User: The target is a PadR family transcriptional regulator from Actinomycetota, possibly just one domain of it: MGDGQVWPVEWVRAVLPLAVLRAIETGATYGYAIAARLEQSGLGTVKGGTLYPLLGRLQDAELLEAEWRAGEGGPGRKHYELTAAGRRMLRDHSERWERFTSLMQSHLLNTTKERDD

The starting design is a 71-residue minibinder: SSNLMSKKEMEEFFEFVADILKEIEEQEKSGEISKEEAKEDKKKLFAFFRDFMRNQLFLLAEEAAEEEEEQ

Computed backbone of the complex, before any changes:
Amino acid sequence: MGDGQVWPVEWVRAVLPLAVLRAIETGATYGYAIAARLEQSGLGTVKGGTLYPLLGRLQDAELLEAEWRAGEGGPGRKHYELTAAGRRMLRDHSERWERFTSLMQSHLLNTTKERDD
Amino acid sequence: SSNLMSKKEMEEFFEFVADILKEIEEQEKSGEISKEEAKEDKKKLFAFFRDFMRNQLFLLAEEAAEEEEEQ
């Protein structure tokens, strides 16, 4: 499955829980809308085989709650909202992610005598 | 009630779940996820399916009870 990915699969899978919580927080409340929001943010195509098991895990962890809603749209319309715990995790882990990425960016991009620049 | 899925909608739901199952199996075959991860992902997919069916069966039961009250 190499040709359909912009990023290493391991990177996307690692950040996806936070990215999904953020998408839901900003109003993407069902699977199709969540996948579309993630693609718009640059994570590439997030397949249902990855997304729906993840939504189940987040719900089991009580970071999301959900209900089936009647209305327009396809058969996968389970609507999700963040719990209070989900909002706290999103906030706390987003702050930690910023620190983590700053450290790694500094480490990976510092000059060495072996670099051509 | 208006919340019950029609036959066409049920067929679409079945196809939707089948497509997701196929994607999980492809991810395992390609090595993107391990056999253990695929097993757990399938469990979550089947829980999703079961939850949907329970919702639909509840709505059918409500409809049957309303019909008995009308007699």
């Amino acid at each position: 499955m190499g040709d359909g990915q912009v990023w290493p699969v391991e990177w996307v899978r690692a950040v996806l829980p936070l990215a999904v919580l953020r998408a839901i927080e900003t109003g993407a409340t069902y699977g199709y809308a969540i996948a579309a929001r993630l693609e718009q943010s640059g994570l590439g195509t997030v397949k249902g085989g990855t997304l729906y098991p993840l939504l189940g895990r987040l719900q089991d962890a009580e970071l999301l709650e959900a209900e089936w809603r009647a209305g327009e749209g396809g058969p996968g319309r389970k609507h999700y909202e963040l719990t209070a715990a989900g909002r706290r995790m999103l906030r706390d882990h987003s702050e930690r992610w910023e620190r983590f990425t700053s450290l790694m960016q500094s480490h990976l991009l510092n000059t060495t005598k072996e670099r051509d620049d | 009630s208006s919340n019950l899925m029609s036959k066409k909608e049920m067929e679409e739901f079945f196809e939707f779940v089948a497509d997701i199952l196929k994607e999980i199996e492809e991810q395992e075959k390609s090595g993107e996820i391990s056999k253990e991860e695929a097993k757990e992902d399938k469990k979550k997919l089947f829980a999703f399916f079961r939850d949907f069916m329970r919702n639909q069966l509840f709505l059918l039961a409500e409809e049957a009870a309303e019909e008995e009250e009308e007699q």

Where do they meet?

Advisor: The binder's two helices face a site combining the target's helical residues V9, R13, G48, G49, T50, Y52, P53 and R57 with strand residues such as W68, P75 and K78. All structures and binding effects here are computed predictions, with none measured in a laboratory. Each round mutates the binder and is compared with the reference, the best design so far.

User: Is binding preserved, improved or reduced following F13→W and D51→E?

Advisor: Greatly reduced, the predictions say. In helix 1, F13 rests against target W68 and P75, while tryptophan keeps only P75. In helix 2, the longer glutamate retains D51's salt bridge to target K78 but replaces its hydrogen bond to W68 with simple contact. Either change around W68 could be responsible.

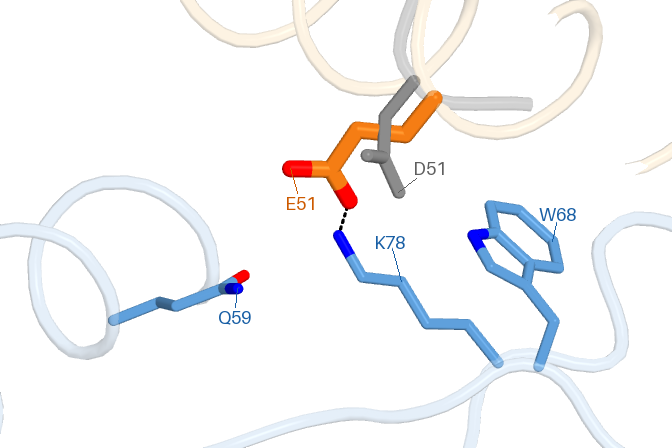
D51→E near target Q59, W68 and K78, with the old side chain gray, the new one orange and target residues blue. In every panel, a dashed line is a polar contact in that particular model; the text follows the consensus of the predictions, so the two can differ.

User: Rate I24→Y with E32→T.

Advisor: Very harmful, most likely. Binder I24 lies against target G49, where tyrosine may be too bulky. Loop residue E32 touches target V9 and forms a salt bridge with R13, which neutral threonine cannot make. The variant has no reliable placement, so its contacts are unknown.

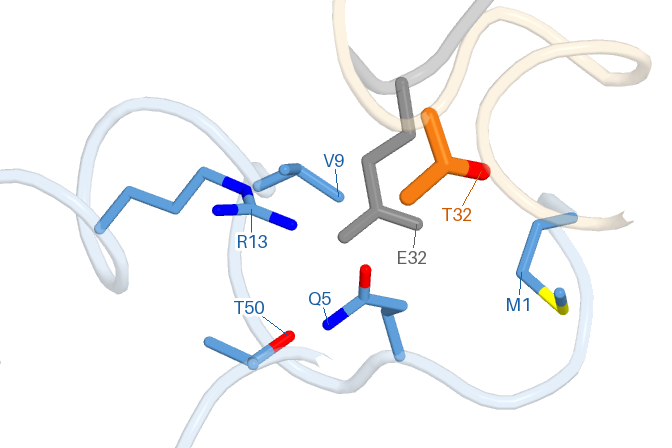
E32→T overlaid on the reference pose, near target V9 and R13.

User: Does the N3→Q, E23→L variant outperform the reference?

Advisor: No, it is predicted to underperform badly, and its position is uncertain. Loop residue N3 touches target A70, and E23 in helix 1 hydrogen-bonds to the backbone of target G48 and G49. Glutamine merely lengthens the first, but leucine cannot make the second's bonds, making it a plausible culprit.

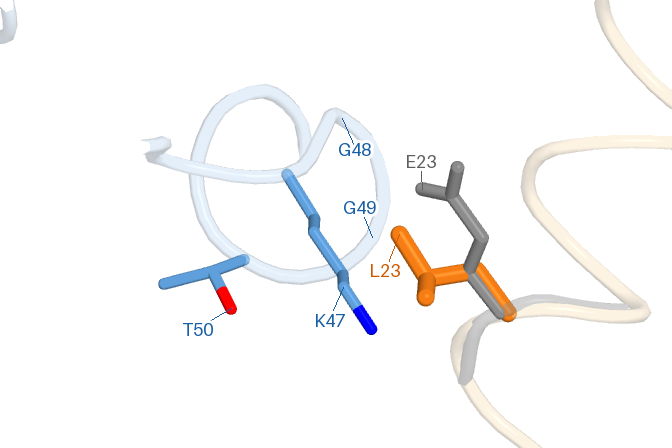
E23→L overlaid on the reference pose, near target G48 and G49.

User: How is binding affected by Q27→V and D41→Q?

Advisor: Very negatively in the prediction, which settles on no arrangement. Binder Q27 hydrogen-bonds to target T50, while D41 touches target P53 and pairs with R57. Valine lacks a polar group and glutamine lacks charge, so two polar anchors may suffer together.

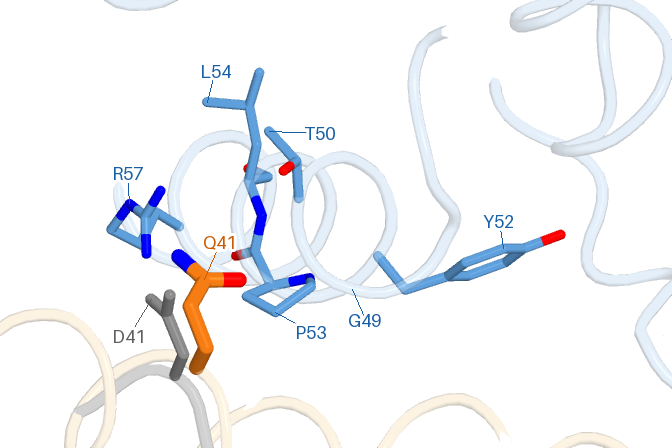
D41→Q overlaid on the reference pose, near target P53 and R57.

User: Would you expect E12→G, E32→L and D41→R to help the binder engage?

Advisor: No, they should hinder engagement severely, and the modelled docking is unreliable. Binder E12 only grazes target P75, though glycine could loosen helix 1. The other mutations remove the acids paired with target R13 and R57, and one puts a positive charge where it could repel R57.

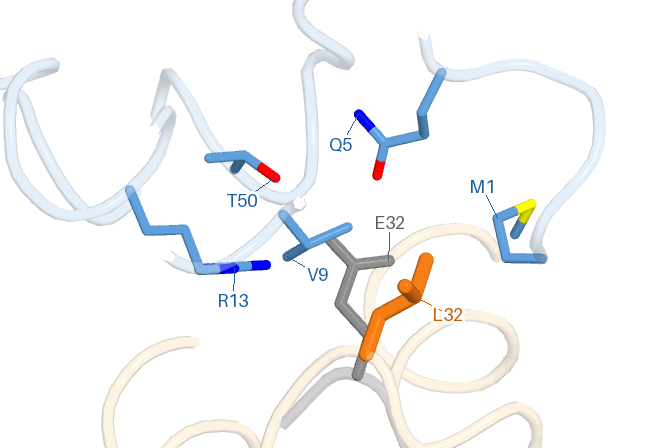
E32→L overlaid on the reference pose, near target V9 and R13.

User: Do I24→M and K44→S reduce affinity?

Advisor: Yes, predicted affinity falls sharply, with no trustworthy pose. Binder K44, in helix 2, lies along target P53 and R57 and forms a salt bridge with D60. Serine is probably too short to cover that stretch, and flexible methionine may fit target G49 less well than isoleucine.

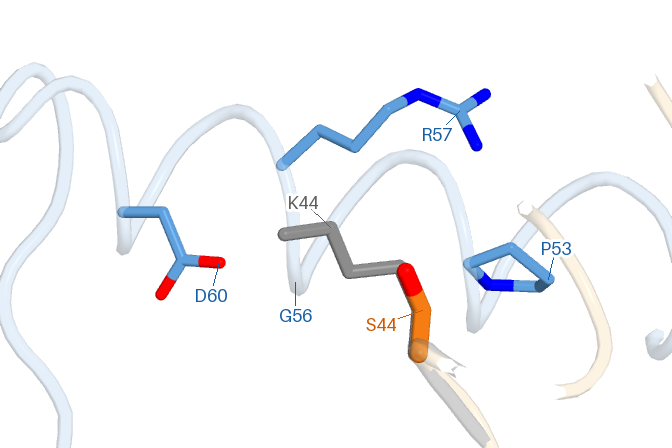
K44→S near target P53, G56, R57 and D60.

User: Do E23→Y and D51→L preserve, improve or reduce binding?

Advisor: They greatly reduce predicted binding and leave the placement unclear. Tyrosine may be too large to reproduce E23's bonds to the backbone of target G48 and G49. Leucine offers nothing for D51's polar partners, target W68 and K78.

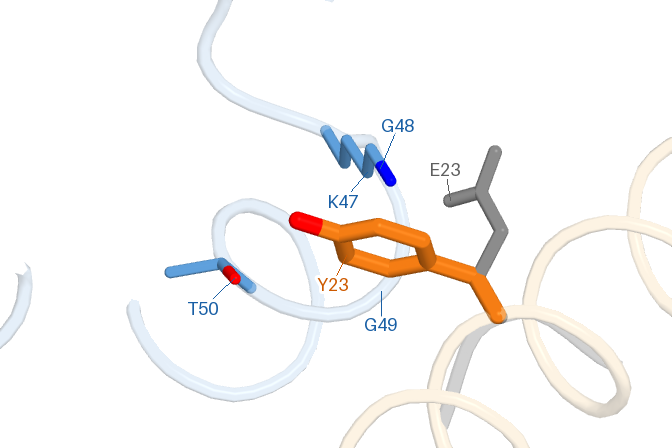
E23→Y overlaid on the reference pose, near target G48 and G49.

User: How would you rate F16→N, E32→D and F52→P?

Advisor: Most likely very harmful, with no dependable structure of the complex. Binder F16 covers target Y52, P75 and G76, more than asparagine is likely to span. Aspartate keeps E32's charge but has less reach toward target R13. Binder F52 touches target W68, and proline there could disrupt helix 2. These effects cannot be separated.

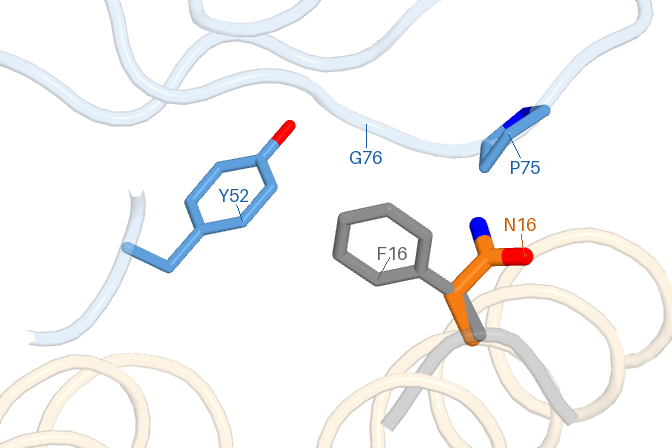
F16→N near target Y52, P75 and G76.

User: Does the D41→E, F48→P variant beat the reference?

Advisor: No, it is expected to fall far short, and cannot be placed reliably. Binder F48 nestles against target Y52, W68 and K78. Proline removes that aromatic ring and may kink helix 2, so this says little about whether glutamate could replace D41 opposite target R57.

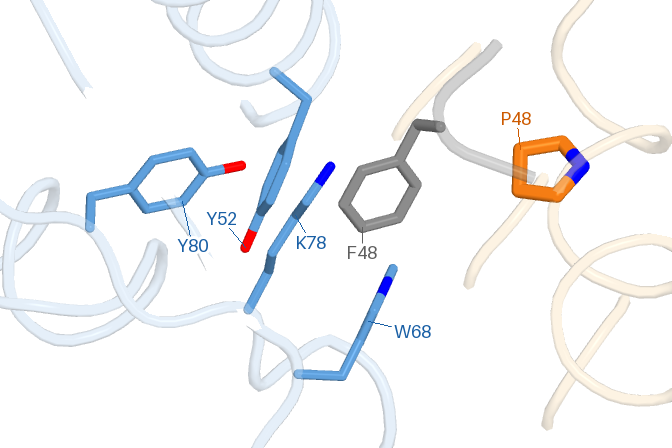
F48→P overlaid on the reference pose, near target Y52, W68 and K78.

User: What do N3→G, D51→S and F52→G do to binding?

Advisor: They improve it in the prediction, and this becomes the reference. Binder S51 gives up the salt bridge to target K78 but lies against W68, hydrogen-bonding to it through both side chain and backbone. The new glycines at 3 and 52 only brush target A70 and W68, respectively. Smaller residues may let helix 2 settle against the strand, though no single mutation can take the credit.

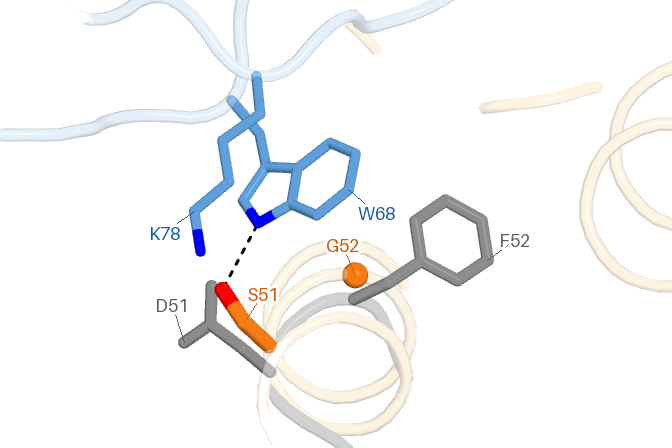
D51→S and F52→G near target W68 and K78.

User: Should S2→P and F48→Y help engagement?

Advisor: Yes, they should help, and both are carried forward. Binder Y48 keeps phenylalanine's contacts with target Y52, W68 and K78. Binder P2 skims target A70, where serine had no lasting contact. Elsewhere, binder G3 gains a backbone-to-backbone hydrogen bond with target G76, S51 bonds to target K78, and K44 reaches target G56. Proline may steady the loop, but tyrosine could also contribute.

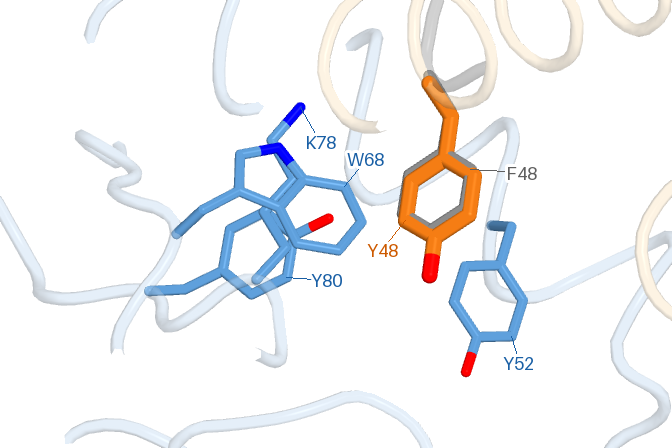
F48→Y near target Y52, W68, K78 and Y80.

User: Do G3→H and F16→L lower affinity?

Advisor: Yes, predicted affinity drops. Histidine leans on target A70 but lacks G3's backbone bond to target G76, perhaps because that bond needs glycine's flexibility. Leucine only grazes target Y32 and Y52, whereas F16 sits firmly against Y52. Binder K44 also loses target G56.

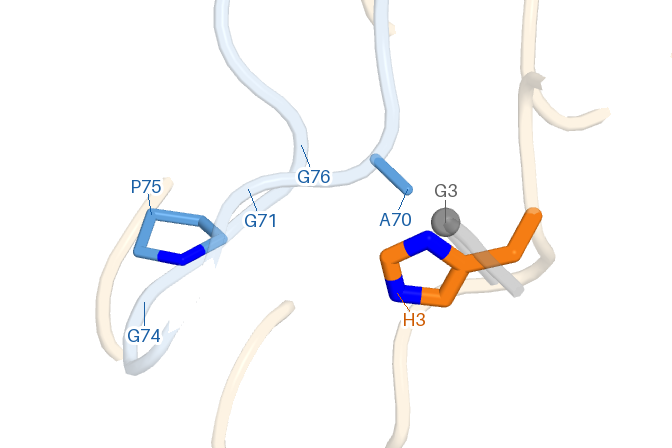
G3→H near target A70, P75 and G76.

User: Is binding preserved, improved or reduced following L4→A and E9→K?

Advisor: Much reduced, by prediction, and the binder shifts. Binder E9 rests on target P75, which L4 touches lightly. Alanine keeps no steady contact, while lysine bonds to the backbone of target D60 instead. Binder G3 and S51 lose their backbone bonds to target G76 and W68, and K44 leaves target G56. The charge reversal may encourage this different pose.

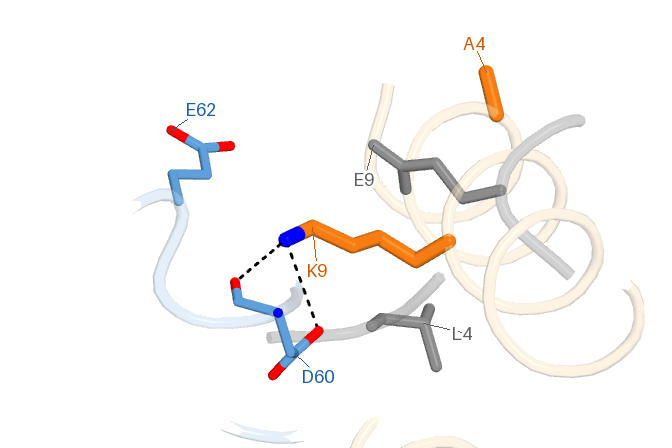
E9→K and L4→A near target D60 and E62, with the old binder overlaid on the new pose.

User: Rate K44→Y with N55→W.

Advisor: Beneficial, most likely, and this becomes the reference. Binder Y44 keeps lysine's contacts with target P53, G56 and R57, and replaces the D60 salt bridge with close contact and a hydrogen bond. Binder W55 extends asparagine's contact with target W68 to R69, although S51 no longer presses against W68. The broad rings plausibly cover more surface, but their shares are unknown.

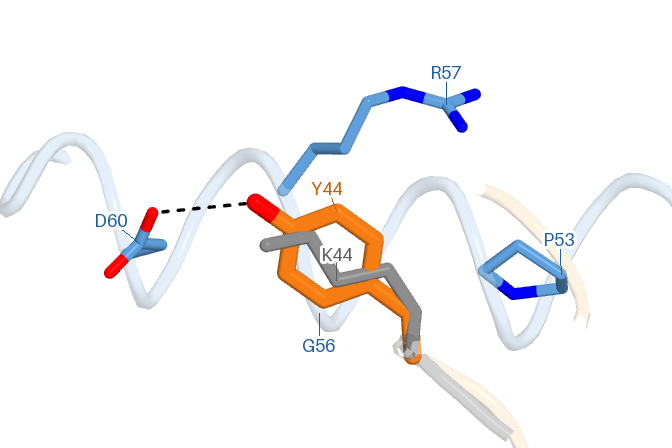
K44→Y near target P53, G56, R57 and D60.

User: Does the E9→P, F16→M, G52→L variant outperform the reference?

Advisor: No, it is predicted to do far worse, with no clear placement. Proline may distort helix 1 where E9 meets target P75, and methionine removes F16's ring from target Y52. Leucine restores bulk at binder position 52, possibly crowding S51's approach to target W68.

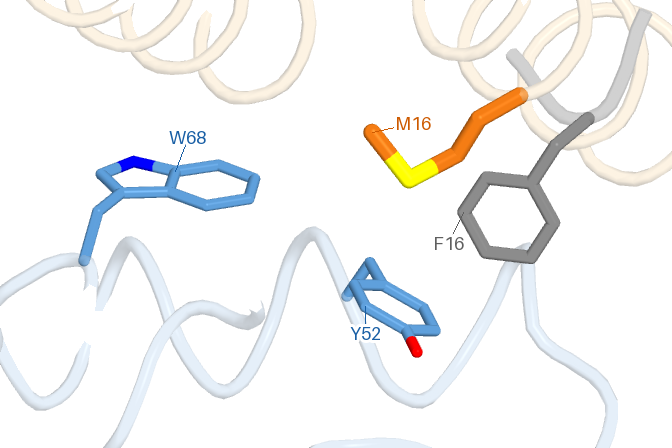
F16→M overlaid on the reference pose, near target Y52 and W68.

User: How is binding affected by F16→Q and I20→Q?

Advisor: Hardly at all in the prediction, so the reference stays. Binder Q16 swaps nonpolar contact with target Y52 for a hydrogen bond. Binder Q20 keeps isoleucine's contacts with target G48 and Y52 and adds G49. Binder E23 gains contact with target K47 but loses its bond to G48. The gains and losses may cancel, and evidently position 16 need not be aromatic.

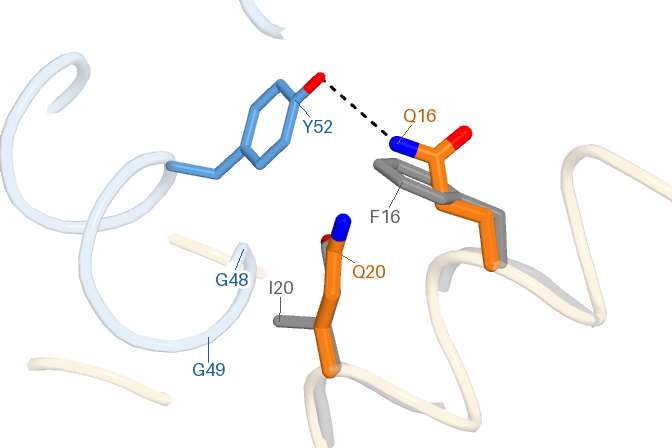
I20→Q and F16→Q near target G48, G49 and Y52.

User: Would you expect E23→A and E40→F to help engagement?

Advisor: No, they should hinder it. Alanine just brushes target G49, without E23's bonds to the G48 and G49 backbone. In helix 2, E40 lightly touches target R57, while phenylalanine finds no steady partner. Binder E32 also loses its close fit against target R13. The missing hydrogen bonds seem the likeliest cause.

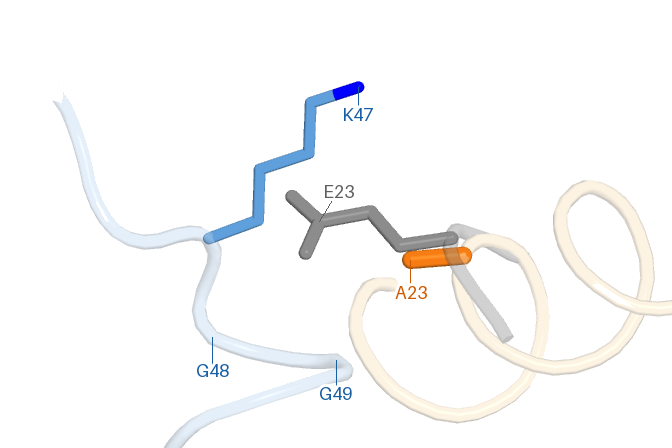
E23→A near target K47, G48 and G49.

User: Which design comes out best overall?

Advisor: The one combining S2→P, N3→G, K44→Y, F48→Y, D51→S, F52→G and N55→W. It has a confidently modelled interface and is predicted to bind far better than the start: SPGLMSKKEMEEFFEFVADILKEIEEQEKSGEISKEEAKEDKKYLFAYFRSGMRWQLFLLAEEAAEEEEEQ

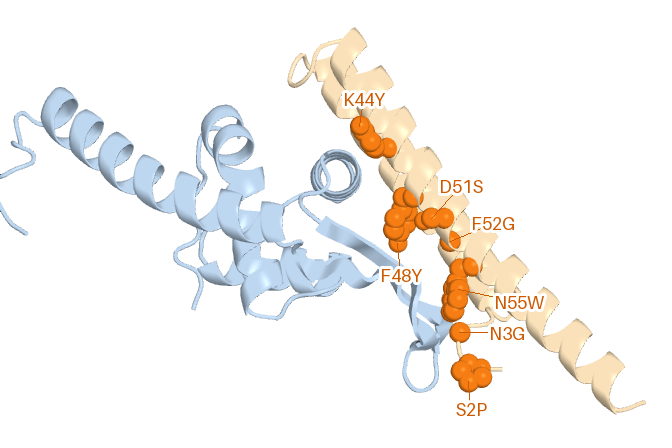
The final complex, with the target pale blue, the binder pale orange and side chains that differ from the start as orange spheres.

User: What does this target want from a binder?

Advisor: The predictions favor aromatic coverage from helix 2: binder Y44 over target P53 through D60, Y48 against target Y52, W68 and K78, and W55 on target W68 and R69. Between these, they favor small residues, with S51 bonding to target W68 and K78 and glycine at 52. Binder G3 ties the loop to target G76.

They also favor keeping the polar anchors: binder E23 at the backbone of target G48 and G49, Q27 at target T50, and the acids E32 and D41 opposite target R13 and R57. Binder E9, F13, F16, I20 and I24 supply surface contact, with paired glutamines tolerated at 16 and 20.

Because mutations come in groups, these preferences are inferences. The predictions argue against prolines within the helices, reversing the charge at binder positions 9 or 41, and nonpolar replacements for the polar anchors.